Target, a tetratricopeptide repeat protein from Microbulbifer: MRLSFAEFDQDPEKGWRPFYEKRCFGAAQELLSMYIERNPGVAKKNFMLNFHAGQMCAFTGDYEAAETYFRKSYSGRVSSWSNWDAFVDANIAFINSDISDLERAKSKIEQQVTITEGAYPNFPSHLYGKKINLDVVKAFMACIGKSYSIAYHDCRI

Starting nanobody binder, numbered sequentially along the chain: QVQLQESGGGLVQAGGSLRLSCAASGTIFREMVAGWYRQAPGKEREFVATINPVGQTEYADSVKGRFTISRDNAKNTVYLQMNSLKPEDTAVYYCAVYRPGIDVFEPYKYYWGQGTQVTVSS

Backbone model:
């Protein structure tokens, strides 16, 4: 694994993302698992690596592995516009079909501020009028009991 | 690469109906959110309706109860049934498809059709 965190996890043309775009979820999952194993310090400092590994496991249907990775992706951080840990809770609740926990997570996500033009930090325009990750949590509610791949890919609007 | 072609536009009297079709070419249409947007002269393009791969729909308030969006994934086609048409519905209607991104900060890639004119006379 010769890639930096930014190259491996954030670059759309390197690392695991090209495999995800081709719906090769098993390959993406294996690549993330190997990268995390070989770079534990990077994974400890960047909770998104564990979150993405959890997602690839969930896309393949391995919910036990997915939950393990999701639980390693808590940030302990909250801002007015993002409650990341509530979003992690929503993912865990969905793969366990736990309606009560999912509703609780959705309520916390709904308390986030709506993104507006010119708000700090400077957000991409496609987020204007939206709350961070609320579209995904709504898709989870609408498609609870279906696969993670169906909810995440097909139930968003 | 996705290409979209609208059809079904035209001139209609107020109270009438039209059905728009949008045929998509490409292998991933069934995995995309499909929608209709419209742009009247001198105005910005506005949302009309969307439908996701599982058939869930959303509508702009101005068209609820009058317009119905539907899709036929076997034909790679999205439709807009427009009933009780009003002069205010006069616009160029565009179909669009997109696939929501994996990260919230990733902009969606929209593919747009060329548009079809709908004119509602009083």
């Amino acid at each position: 694994m010769r890639l930096s965190f930014a190259e491996f996890d954030q670059d759309p043309e390197k690392g695991w993302r090209p495999f995800y775009e081709k719906r090769c979820f098993g390959a993406a999952q294996e690549l993330l698992s190997m990268y995390i194993e070989r770079n534990p310090g990077v994974a400890k400092k960047n909770f998104m690596l564990n979150f993405h590994a959890g997602q690839m496991c969930a896309f393949t249907g391995d919910y036990e592995a997915a939950e393990t990775y999701f639980r390693k992706s808590y940030s302990g951080r909250v801002s007015s516009w993002s409650n990341w840990d509530a979003f992690v809770d929503a993912n865990i609740a969905f793969i366990n079909s736990d309606i009560s926990d999912l509703e609780r997570a959705k309520s916390k996500i709904e308390q986030q501020v709506t993104i507006t033009e010119g708000a700090y930090p400077n957000f991409p325009s496609h987020l204007y009028g939206k709350k961070i990750n609320l579209d995904v949590v709504k898709a989870f509610m609408a498609c609870i009991g279906k696969s993670y791949s169906i909810a995440y890919h097909d139930c968003r609007i | 690469q996705v290409q979209l072609q609208e059809s079904g536009g035209g001139l209609v009297q107020a109270g009438g109906s039209l059905r728009l079709s949008c045929a998509a070419s490409g292998t991933i249409f069934r995995e995309m959110v499909a929608g209709w947007y419209r742009q009247a002269p001198g105005k910005e393009r506005e949302f009309v309706a969307t439908i996701n791969p599982v058939g869930q729909t959303e509508y702009a308030d101005s068209v609820k109860g009058r317009f119905t969006i539907s899709r036929d994934n076997a034909k790679n086609t999205v439709y807009l049934q427009m009933n009780s048409l009003k002069p205010e519905d006069t616009a160029v209607y565009y179909c669009a498809v997109y696939r929501p991104g994996i990260d919230v900060f990733e902009p969606y890639k929209y593919y747009w059709g060329q548009g079809t004119q709908v004119t509602v006379s009083s």

All structures and effects on binding were computed, and none was measured experimentally.

## Variant 1: E106->I

The CDR3 mutation E106->I strengthened the modelled interaction and became the baseline. Binder E106 had lain near target E21, another negative charge, whereas isoleucine only grazed target H126. Relief of repulsion probably explained the gain, which came despite the loss of a hydrogen bond from binder D103 to target H52.

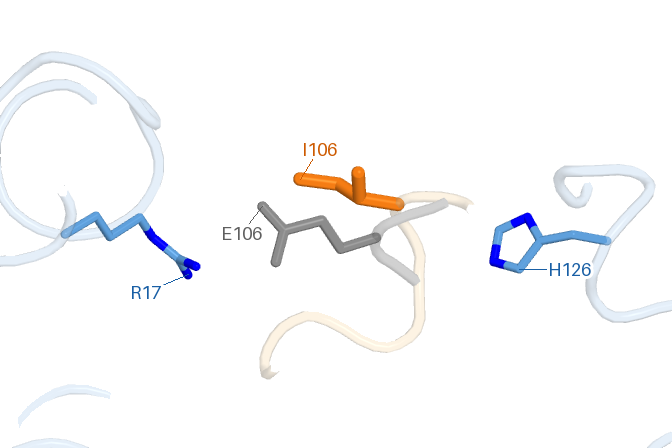
E106->I, with the old side chain in gray, the new one in orange and target R17 and H126 in blue. Here and below, any dashes link polar atoms that lie close in one sampled model; the description keeps to bonds found in a majority of the models.

## Variant 2: P53->I

With P53->I in CDR2, computed binding went down, and proline was retained. Both residues rested against target D154, and isoleucine added a hydrogen bond between the two backbones. Binder N52 gained packing against target C155, while binder F105 exchanged target P124 for I132. These mostly favorable changes did not explain the decline.

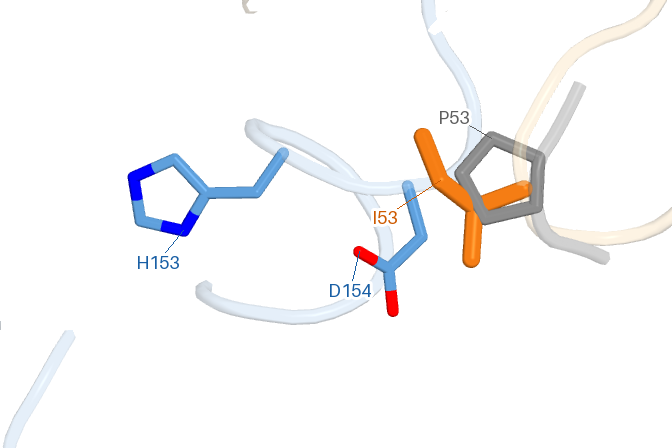
P53->I beside target H153 and D154.

## Variant 3: P53->D and P100->K

Combining P53->D in CDR2 with P100->K in CDR3 scored far below the baseline. The prolines had contacted target D154 and R156, respectively, but the variant could not be placed reliably on the target. Each mutation may have brought like charges together or loosened its loop, although their effects could not be separated.

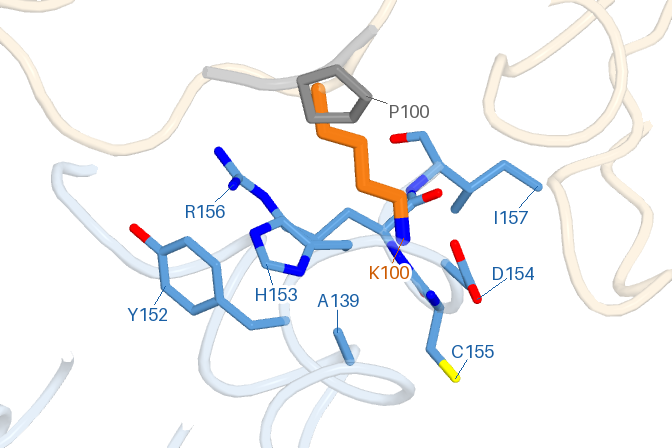
P100->K overlaid on the baseline pose, near target D154, R156 and I157.

## Variant 4: I102->V

The CDR3 mutation I102->V underperformed in silico and was dropped. Isoleucine had packed against target W16, Y20, Q55 and Y152. Valine kept the Y20 and Y152 contacts, including a backbone hydrogen bond to the latter, but lost W16 and Q55. The shorter side chain apparently underfilled this largely aromatic pocket, and a new salt bridge from binder E31 to target R23 did not compensate.

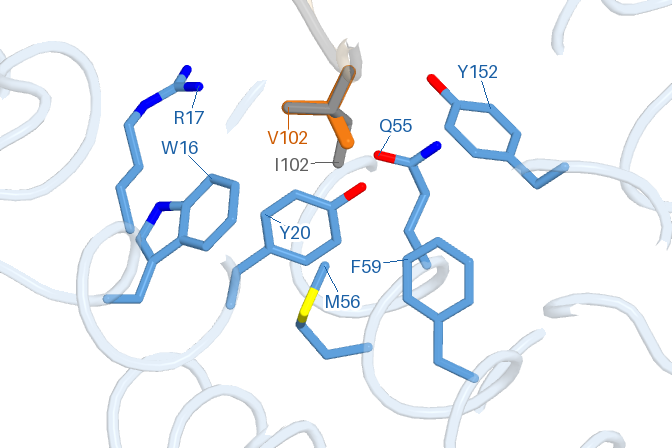
I102->V among target W16, Y20, Q55, F59 and Y152.

## Variant 5: P100->L and V104->T

Computed binding fell sharply when P100->L and V104->T were made together in CDR3. In the baseline, binder P100 lay against target R156, and the backbone of binder V104 hydrogen-bonded to target H126. No dependable binding arrangement emerged for the variant. Losing the proline may have disturbed the loop, but neither mutation was tested alone.

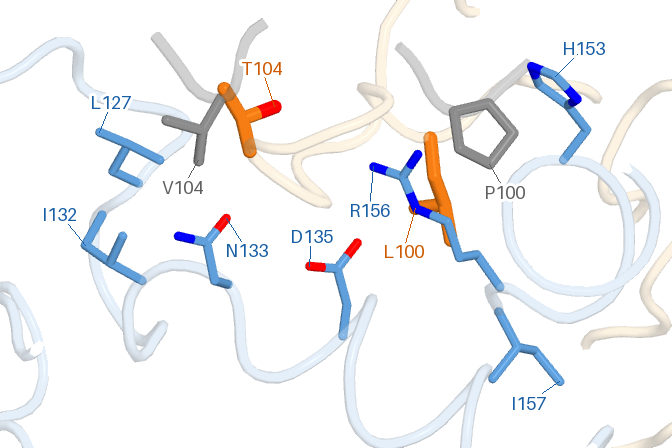
P100->L and V104->T superimposed on the baseline pose, with target L127, I132 and R156.

## Variant 6: R99->H and I102->W

The CDR3 pair R99->H and I102->W greatly weakened the modelled interaction, leaving the binder's position uncertain. Binder R99 had been close to the similarly charged target R23, while binder I102 had occupied the aromatic pocket. Tryptophan may have been too bulky there, though removal of the arginine could also have been responsible.

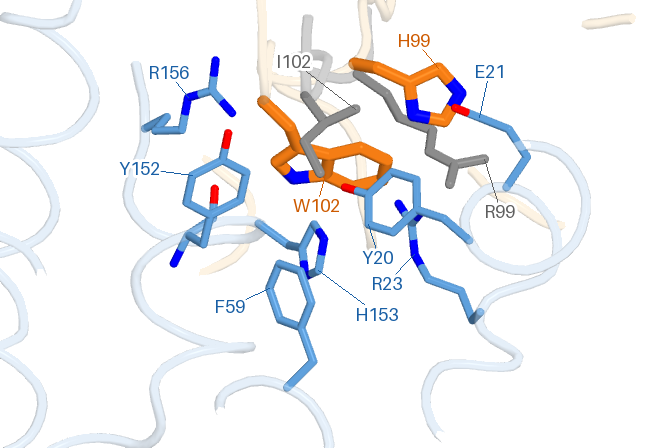
R99->H and I102->W overlaid on the baseline pose, near target Y20, R23, F59 and Y152.

## Variant 7: D103->E

D103->E in CDR3 left computed binding essentially unchanged and was not adopted. Both acids formed a salt bridge with target R17, suggesting that this pairing tolerated either length. Elsewhere, binder N52 and V104 gained contacts, while binder Y108 lost its hydrogen bond to target D135.

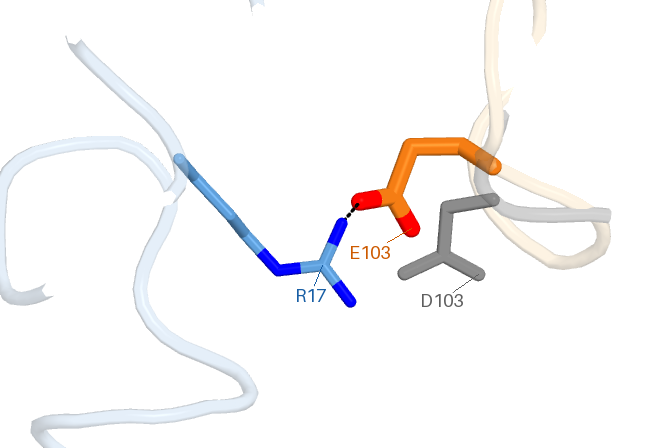
D103->E beside target R17.

## Variant 8: R99->D

The single CDR3 mutation R99->D scored far below the baseline. It removed a positive charge near target R23, but aspartate found no stable partner. Although binder E31 paired with that arginine, hydrogen bonds from binder N52 and Y108 to target D154 and D135, respectively, disappeared. These scattered losses suggested that R99 helped position the binding loops despite its apparently unfavorable neighbor.

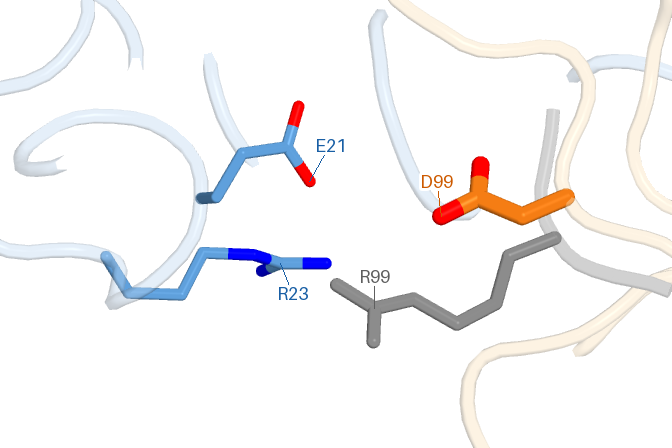
R99->D with target E21 and R23.

## Variant 9: G101->V

After G101->V in CDR3, the modelled interaction became much weaker. The glycine backbone had hydrogen-bonded to target R156, whereas the variant had no well-defined placement. Valine branches close to the backbone and may have crowded this site or favored a different loop shape.

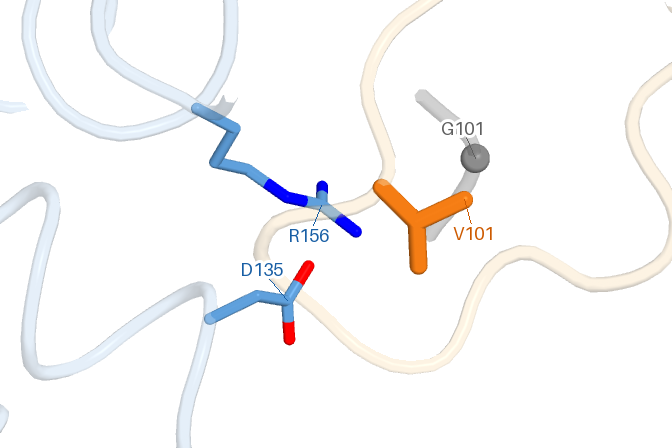
G101->V superimposed on the baseline pose, beside target D135 and R156.

## Variant 10: F105->M

F105->M in CDR3 scored about level with the baseline, which still carried only E106->I. Phenylalanine had contacted target W81, F123, P124 and L127, and methionine retained only F123 and P124. A flexible hydrophobic side chain therefore seemed adequate, with the ring's additional contacts contributing little.

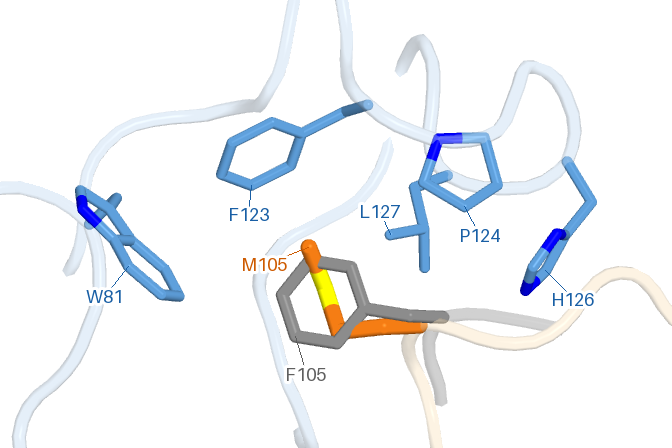
F105->M among target W81, F123, P124 and L127.

## Variant 11: E31->R and Q56->I

Together, E31->R in CDR1 and Q56->I in CDR2 raised computed binding, and both entered the baseline. Binder E31 had lacked a stable contact, and arginine brought a like charge near target R23. Binder position 56 remained in marginal contact with target A142, C143, C155 and I157, a nonpolar patch that may have suited isoleucine better. Binder N52 also gained packing against target C155 and a hydrogen bond to the target R156 backbone. Neither mutation could be credited individually.

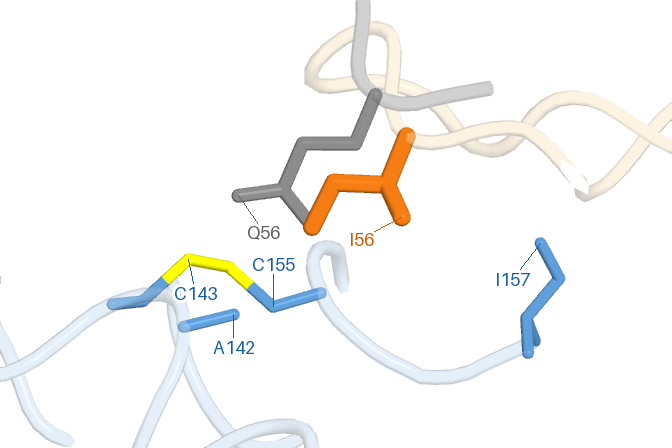
Q56->I near target A142, C143, C155 and I157.

## Variant 12: R31->I and P107->Y

R31->I in CDR1 with P107->Y in CDR3 underperformed by a wide margin in silico. Isoleucine removed the like charge near target R23 but made no lasting contact, and tyrosine only brushed target H126, against which proline had packed. Loss of that packing or of proline's rigidity may have mattered, but the cause was not isolated. New contacts from binder D103, V104 and I106 did not rescue the variant.

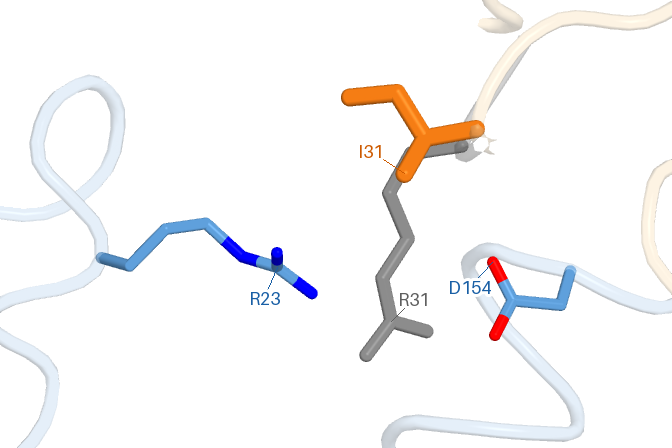
R31->I with target R23 and D154.

## Variant 13: G101->P

The modelled interaction grew stronger with G101->P in CDR3, and the mutation was carried forward. The backbone hydrogen bond to target R156 persisted, binder D103 regained its bond to target H52, and binder R99 no longer lay close to target R23. Some packing by binder I102 and P107 was lost. Proline may have fixed a useful backbone shape that glycine could adopt but valine disfavored.

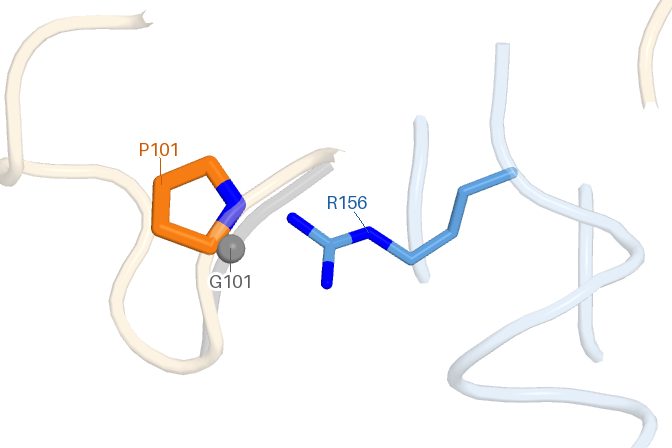
G101->P beside target R156.

## Variant 14: T57->S and I102->G

Computed binding dropped steeply with T57->S in CDR2 and I102->G in CDR3. Serine, like threonine, only skimmed target I157. Glycine preserved the backbone hydrogen bond to target Y152 but gave up the packing against target W16, Y20, Q55 and F59. The emptied pocket was the likelier cause, consistent with I102->V, although a contribution from T57->S was not excluded.

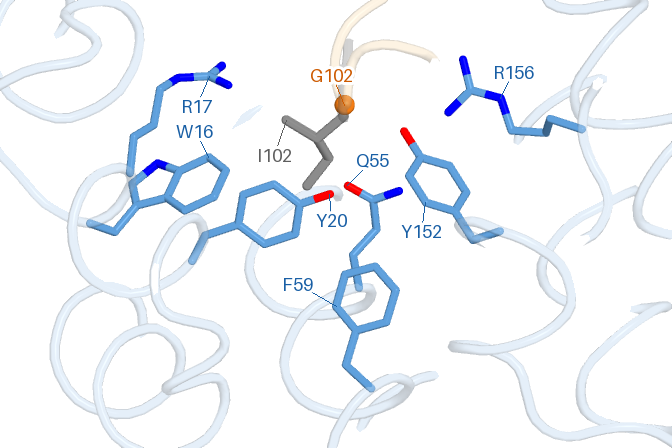
I102->G among target W16, Y20, Q55, F59 and Y152.

## Variant 15: P100->D and F105->M

The CDR3 combination of P100->D and F105->M scored far below the baseline and yielded no trustworthy complex. Binder P100 had rested on target R156, and binder F105 on target W81, F123, L127 and I132. Because F105->M alone had been neutral on an earlier baseline, P100->D was the more probable cause, even though aspartate could in principle pair with arginine.

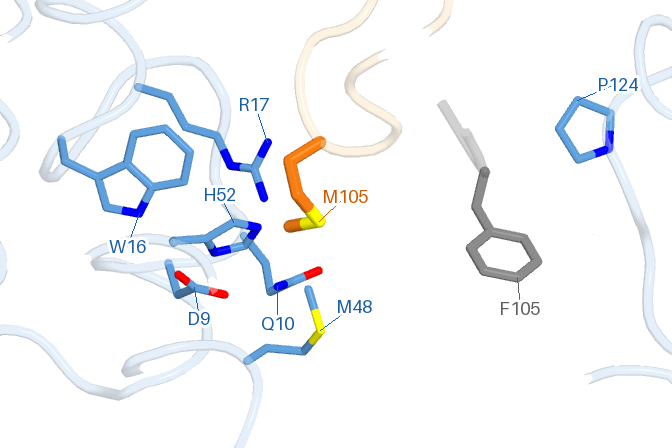
F105->M overlaid on the baseline pose, with target W16, R17, M48, H52 and P124.

## Variant 16: V104->P

V104->P in CDR3 made no appreciable difference to the modelled interaction and was not kept. Proline maintained the backbone hydrogen bond to target H126 and added packing against target I132, while binder I102 regained packing against target Y152. Bonding through the backbone may have made this position tolerant of a different side chain.

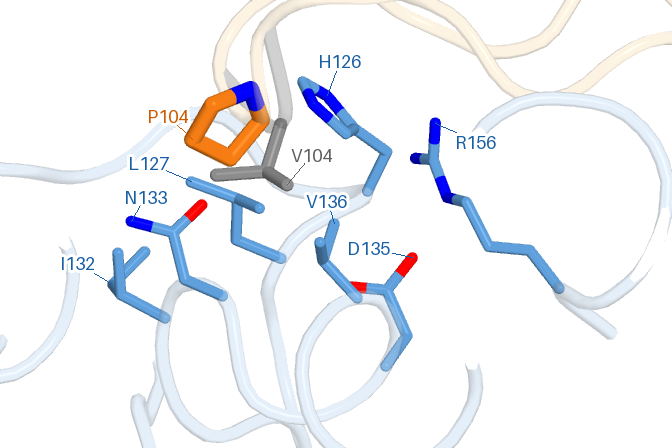
V104->P near target H126, L127 and I132.

## Variant 17: E58->K and V104->Y

The variant carrying E58->K in CDR2 and V104->Y in CDR3 outperformed the baseline in silico and replaced it. Lysine lay against target I157, which glutamate had scarcely reached. Tyrosine kept the backbone hydrogen bond to target H126 and added contact with target I132, while binder F105 lost target W81 and F123. Closer packing at either site may have helped, although V104->P had also reached I132 without benefit.

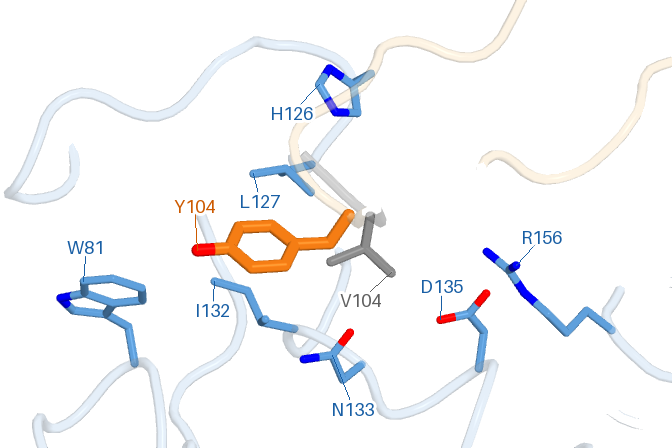
V104->Y among target W81, H126, L127 and I132.

## Variant 18: R31->K

With R31->K in CDR1, computed binding held steady, so arginine stayed. Arginine had packed against target R23 despite their shared charge, whereas lysine formed a salt bridge with target D154. The more favorable charge pairing may have roughly offset the lost packing.

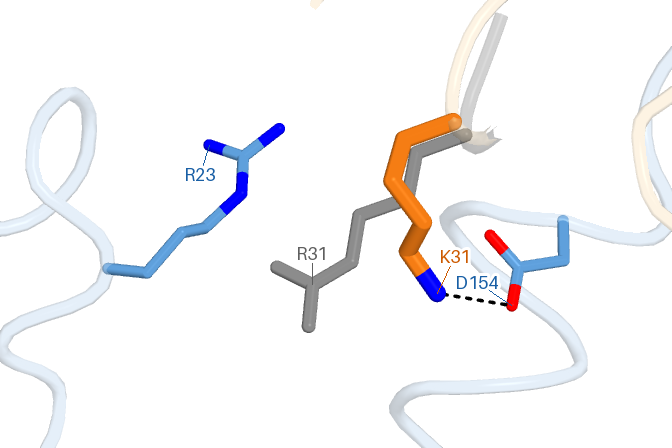
R31->K with target R23 and D154.

## Overall best design

Variant 17 was the best design and scored far above the starting nanobody, with a confidently predicted interface. It carried E31->R, Q56->I, E58->K, G101->P, V104->Y and E106->I.

Final sequence: QVQLQESGGGLVQAGGSLRLSCAASGTIFRRMVAGWYRQAPGKEREFVATINPVGITKYADSVKGRFTISRDNAKNTVYLQMNSLKPEDTAVYYCAVYRPPIDYFIPYKYYWGQGTQVTVSS

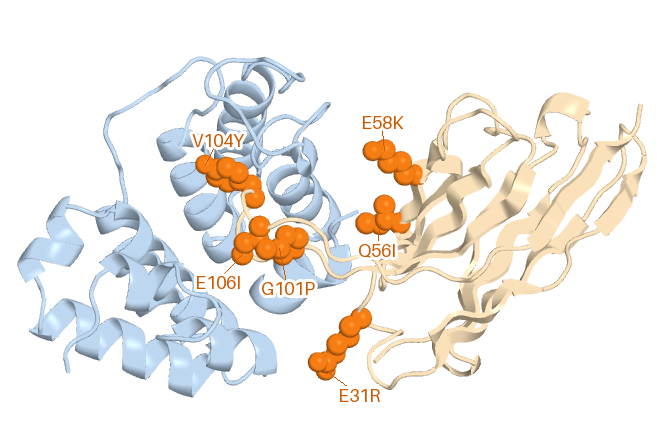
The final complex, with the target in pale blue, the binder in pale orange and side chains that differ from the start as orange spheres.

## What the predictions favored

The predictions favored a CDR3 with isoleucine at binder position 102, filling the pocket of target W16, Y20, Q55 and F59. Prolines at binder positions 100 and 101 met target R156 and probably held the loop in shape. Either acid at binder position 103 paired with target R17, while position 104 bonded to target H126 through its backbone as valine, proline or tyrosine. Binder position 105 accepted phenylalanine or methionine, and position 106 favored isoleucine over glutamate.

A second contact area joined CDR2 to target residues D154 through I157, with binder N52 hydrogen-bonding to their backbone and binder T50, P53 and V54 packing alongside. Binder V33 and Y98 also met target I157, but of these binder residues only P53 was varied. Binder I56 and K58 were favored only within pairs, with R31 and Y104 respectively, and lysine served as well as arginine at position 31.

The predictions argued against shrinking binder I102, placing valine at 101 or aspartate at 99, and replacing P53. Tryptophan at 102 and replacements of P100 or P107 also appeared risky, although that evidence came only from paired mutations.